The site on bacterial ribosome-binding factor A posed a mixed chemical problem: a binder had to cover exposed phenylalanine, leucine and proline side chains, satisfy the backbone groups among them, and accommodate flanking arginines and a glutamate. Replacements in a nanobody were examined in succession, and each candidate was compared with the baseline, the best design up to that point. All structures and effects on binding were predicted by computation, and none was measured.

Target sequence: MPSTRLERIQEQLVQEISDILRREVRDPRIGFVTITGAKVSPDLRHARIFVSVLGTPEEQEAALAGLASASRFIRAAVARRVDLRVVPELRFVRDVSVERGIRIHELLEEAKREQPPPVTEPEHESGDDPGGGRGPASGA

Starting nanobody: EVQLVESGGGLVQAGESLRLSCAASGSIGEITGMGWYRQPPGKQREGVAAIKSDGSLYYAESVKGRFAISKANAKNTVYLQMNSLRPEDTAVYYCKVLDRDSFYWGQGTQVTVSS

Residues were numbered sequentially along each chain, not by an antibody scheme. In the starting model, binder residues Y37, A50, K96 and L98 gathered around target F32. In CDR2, binder K52 formed a salt bridge with target E59, and binder Y58 lay against target L54 and G55. Binder F103, in CDR3, covered the target loop from V25 to D27.

The first candidate, Y59R in CDR2, was predicted to impair binding. Tyrosine and arginine both only grazed target L54, but the nanobody shifted on the target. So slight a contact did not explain the loss, and Y59 was retained.

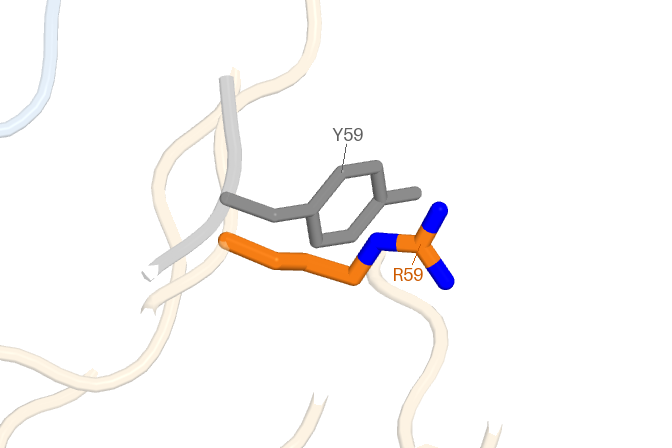
The Y59R replacement, with the old side chain in gray and the new in orange; target residues, blue in close-ups, were too distant to be drawn here. Each close-up shows one of several predicted models, with close polar atoms joined by dashes; only those that persist from model to model count as bonds in the text.

With R100W in CDR3, predicted affinity decreased sharply. The arginine had made only marginal contact with target P28, and the tryptophan variant could not be placed on the target with confidence. The bulky ring may have disturbed the CDR3 loop, although no reliable structure was available to support this.

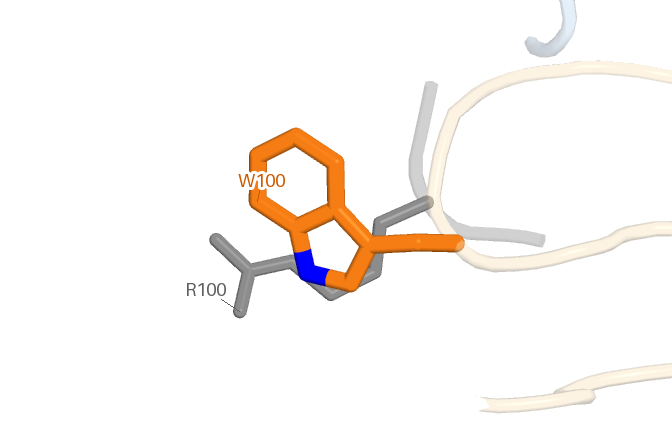
The R100W replacement, with the variant superimposed on the earlier pose and no target residue in range.

Replacement D99T, also in CDR3, improved the modelled interface. Threonine, like aspartate, merely brushed target P28, so no new contact accounted for the gain. Removing a charge or adding a branched side chain might have favored a suitable loop conformation. T99 entered the baseline.

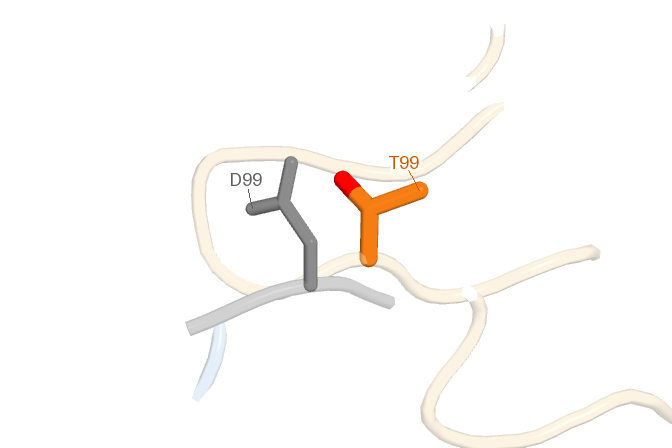
The D99T replacement, with no target residue near enough to appear.

A candidate combining Y59W in CDR2 with R100P in CDR3 lowered predicted affinity. Before and after, position 59 scarcely reached target L54 and position 100 scarcely reached target P28, although the binder as a whole moved. The loss could not be assigned to either replacement, and neither was kept.

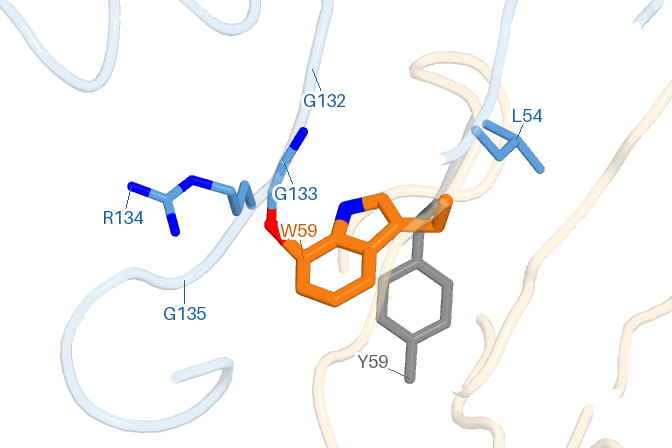
The Y59W replacement with target L54 and G132 to G135, the old binder superimposed on the new pose.

Predicted affinity increased with F103M in CDR3. The phenylalanine had rested against target V25 and R26, with a backbone hydrogen bond to R26, whereas methionine lay along target R26, D27 and P28. The gain came despite the loss of that bond and of another between binder Q44 and the backbone of target I35. A flexible nonpolar chain plausibly followed this loop better than a rigid ring. M103 was carried forward.

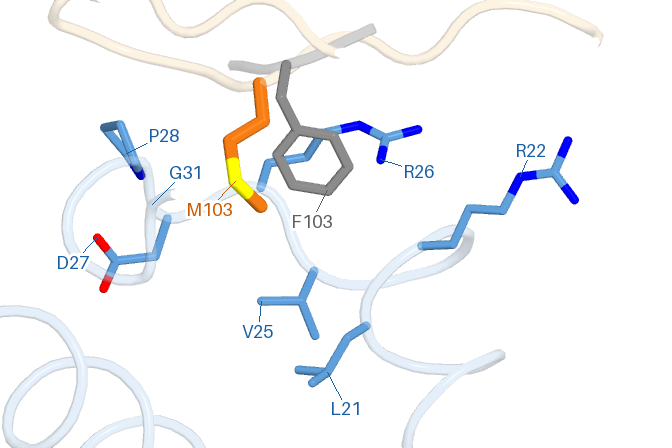
The F103M replacement among target L21, R22, V25 to P28 and G31.

The charge reversal D101R in CDR3 left predicted binding essentially unchanged. Both side chains stayed at the fringe of target R26 and P28, which suggested that charge here mattered little despite the nearby target arginine. The baseline kept D101.

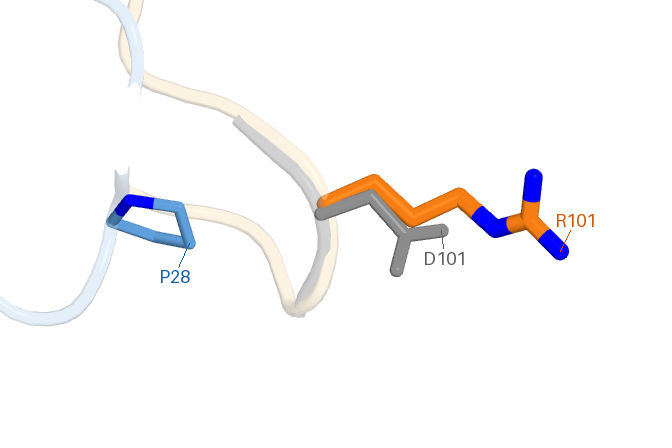
The D101R replacement near target P28, the old binder superimposed on the new pose.

In CDR1, G29S made no appreciable difference to predicted affinity. Neither glycine nor serine had a persistent contact with the target, consistent with a position outside the interface. The replacement was not adopted.

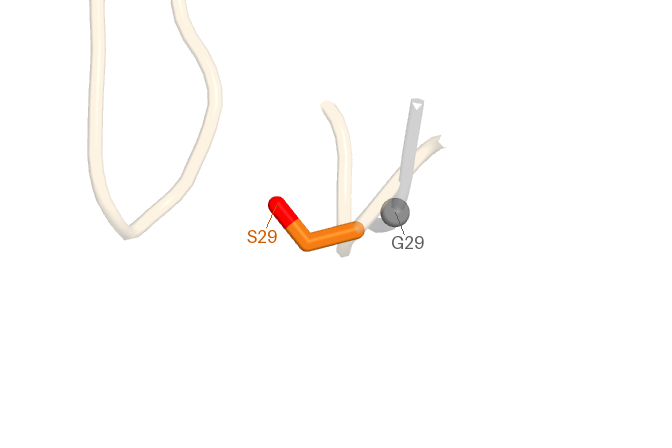
The G29S replacement, with the old binder superimposed on the new pose and no target residue in range.

The modelled interface deteriorated markedly with L98M in CDR3. Leucine had packed against target G31 and F32; methionine kept both contacts and also reached target P28. Wider contact therefore did not mean a better fit. The branched leucine may have matched the surface beside F32 more closely, with less flexibility to lose on binding.

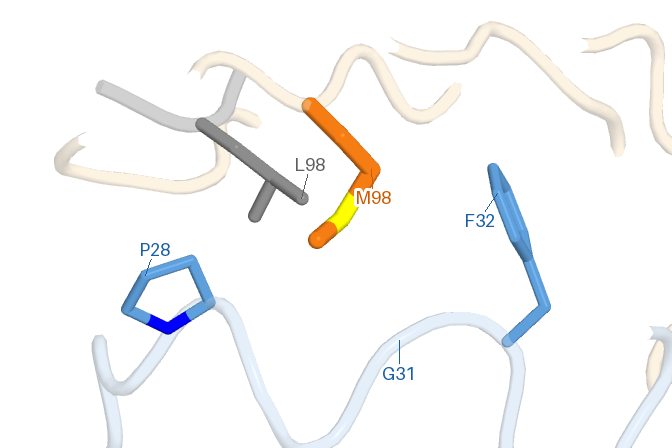
The L98M replacement beside target P28, G31 and F32.

Candidate S102A, in CDR3, was predicted to impair binding. Serine and alanine each touched target R26 and P28 only lightly, but the binder settled in a different position. The hydroxyl may have helped to shape the loop, though the target contacts themselves offered no explanation.

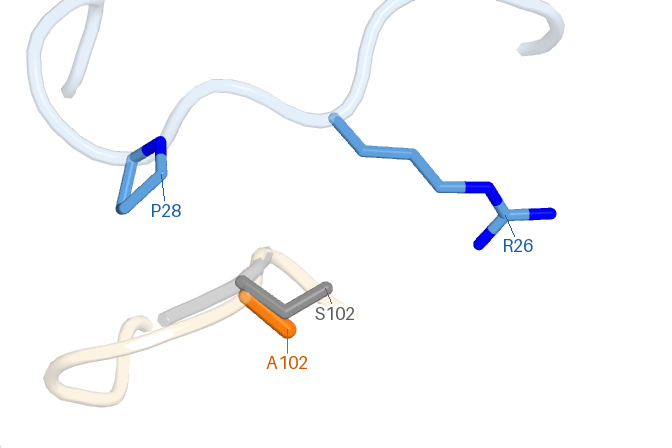
The S102A replacement with target R26 and P28, the old binder superimposed on the new pose.

When D101Y was introduced in CDR3, predicted affinity decreased. Tyrosine remained as peripheral to target R26 and P28 as aspartate had been, while binder M103 lost its contact with target D27. Since arginine had been tolerated here, an indirect effect of the aromatic ring seemed a likelier cause than loss of the negative charge.

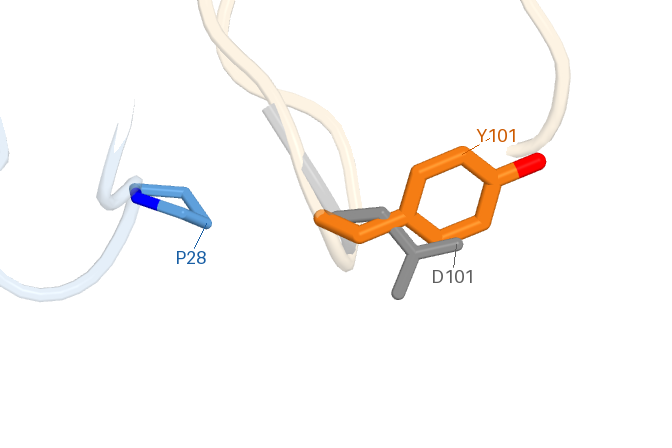
The D101Y replacement near target P28.

The paired CDR2 replacements K52S and Y58S were predicted to improve binding. Lysine had contacted target F32 and formed a salt bridge with target E59; S52 instead made a hydrogen bond to E59. Tyrosine had covered target L54, G55 and T56; S58 stayed against L54 and hydrogen-bonded to the G55 backbone. The nanobody shifted, giving up contacts between its Q44 and target V14 and between its M103 and target D27. Short polar side chains may have let CDR2 sit more snugly, but their separate contributions were not resolved. Both joined the baseline.

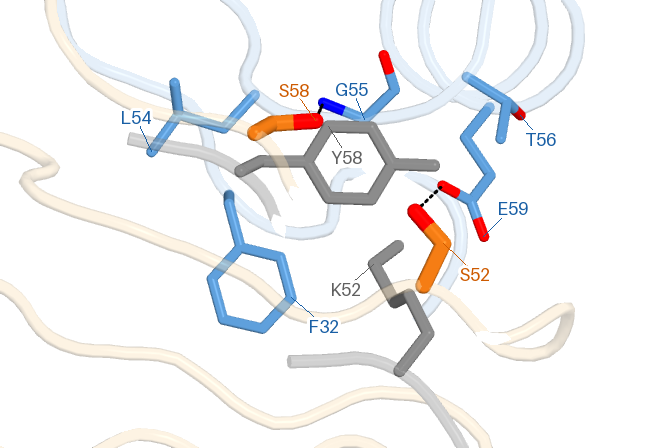
The K52S and Y58S replacements with target F32, L54, G55, T56 and E59.

With G33T in CDR1, the modelled interface deteriorated. Glycine had hardly met target F32, whereas threonine packed against it and hydrogen-bonded to target E59. Binder Y37 also gained a hydrogen bond to the backbone of target G31, but binder A50 lost contact with target L54. The added side chain may have disrupted nonpolar packing that was worth more than the new interactions.

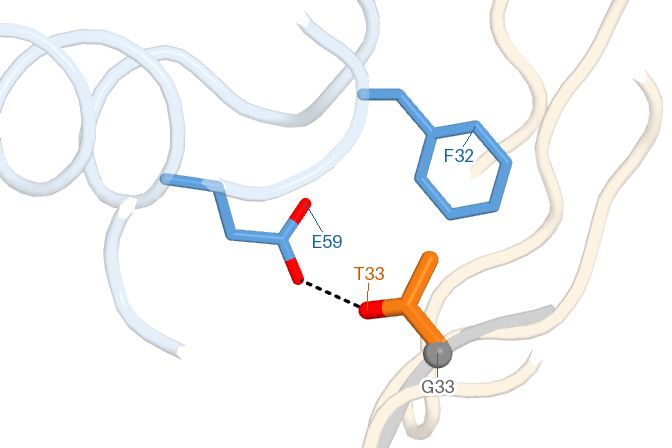
The G33T replacement with target F32 and E59, the old binder superimposed on the new pose.

Replacement S52H in CDR2 produced a large decrease in predicted affinity. Histidine, like serine, hydrogen-bonded to target E59, and it also pressed against that residue and target F32 and G55. Binder D54, however, now lay close to the like-charged E59. Crowding by the ring and repulsion between the carboxylates were both plausible causes.

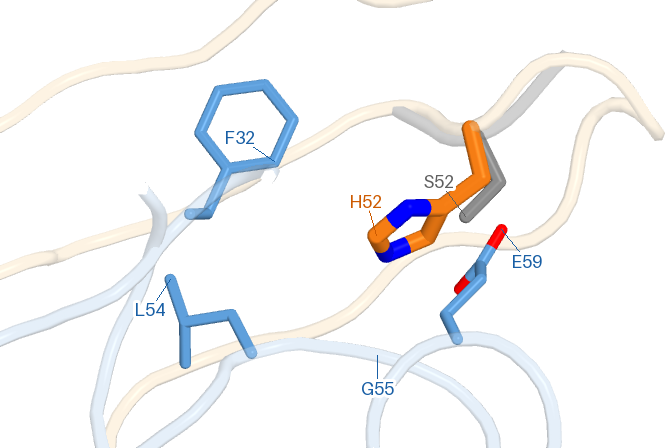
The S52H replacement with target F32, L54, G55 and E59, the old binder superimposed on the new pose.

At the same position, S52A was predicted to impair binding severely. Alanine lacked the hydroxyl available for bonding to target E59, and no dependable binding mode emerged for the variant. This suggested that small size alone was insufficient and that the hydrogen bond helped to anchor CDR2.

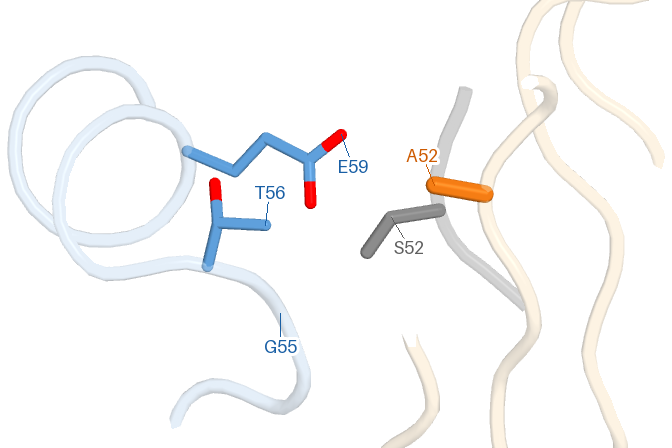
The S52A replacement with target G55, T56 and E59, the variant superimposed on the earlier pose.

Predicted affinity decreased with Y59I in CDR2. Isoleucine had the same glancing contact with target L54 as tyrosine, leaving the result unexplained by the interface. Every candidate that altered Y59 fared worse, so the tyrosine may have had a structural role within the nanobody.

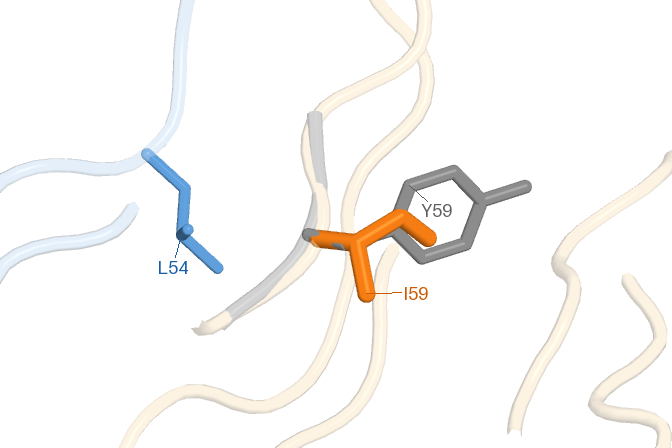
The Y59I replacement beside target L54.

The best design overall carried K52S, Y58S, D99T and F103M. Its interface was modelled with confidence, and its predicted binding was far better than that of the starting nanobody.

Final sequence: EVQLVESGGGLVQAGESLRLSCAASGSIGEITGMGWYRQPPGKQREGVAAISSDGSLSYAESVKGRFAISKANAKNTVYLQMNSLRPEDTAVYYCKVLTRDSMYWGQGTQVTVSS

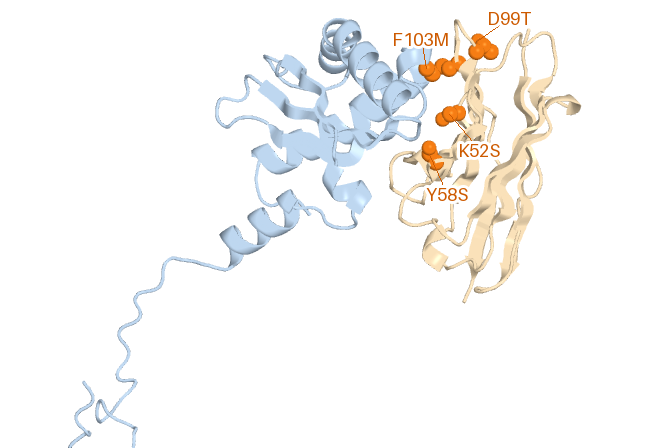
The whole final complex, with the target in pale blue, the binder in pale orange and the side chains that differ from the start as orange spheres.

Taken together, the predictions favored a binder that enclosed target F32 with Y37, A50, K96 and L98, with leucine strongly preferred to methionine at position 98. Binder Y37, G47 and K96 supplied hydrogen bonds to target V33, T34 and G31, respectively, and binder R45 and W105 lay against target R22, although none of these positions was varied. In CDR2, the models favored small hydrogen-bonding side chains: S52 facing target E59, together with S58 facing the backbone of target G55. In CDR3, they favored a flexible nonpolar M103 against target P28, and threonine over aspartate at position 99. They disfavored histidine or alanine at binder position 52, threonine at 33, alanine at 102, the aromatic residues tried at 100 and 101, and the replacements tried for Y59. Additional contacts did not reliably increase predicted affinity, and residues that scarcely met the target were often still sensitive to replacement.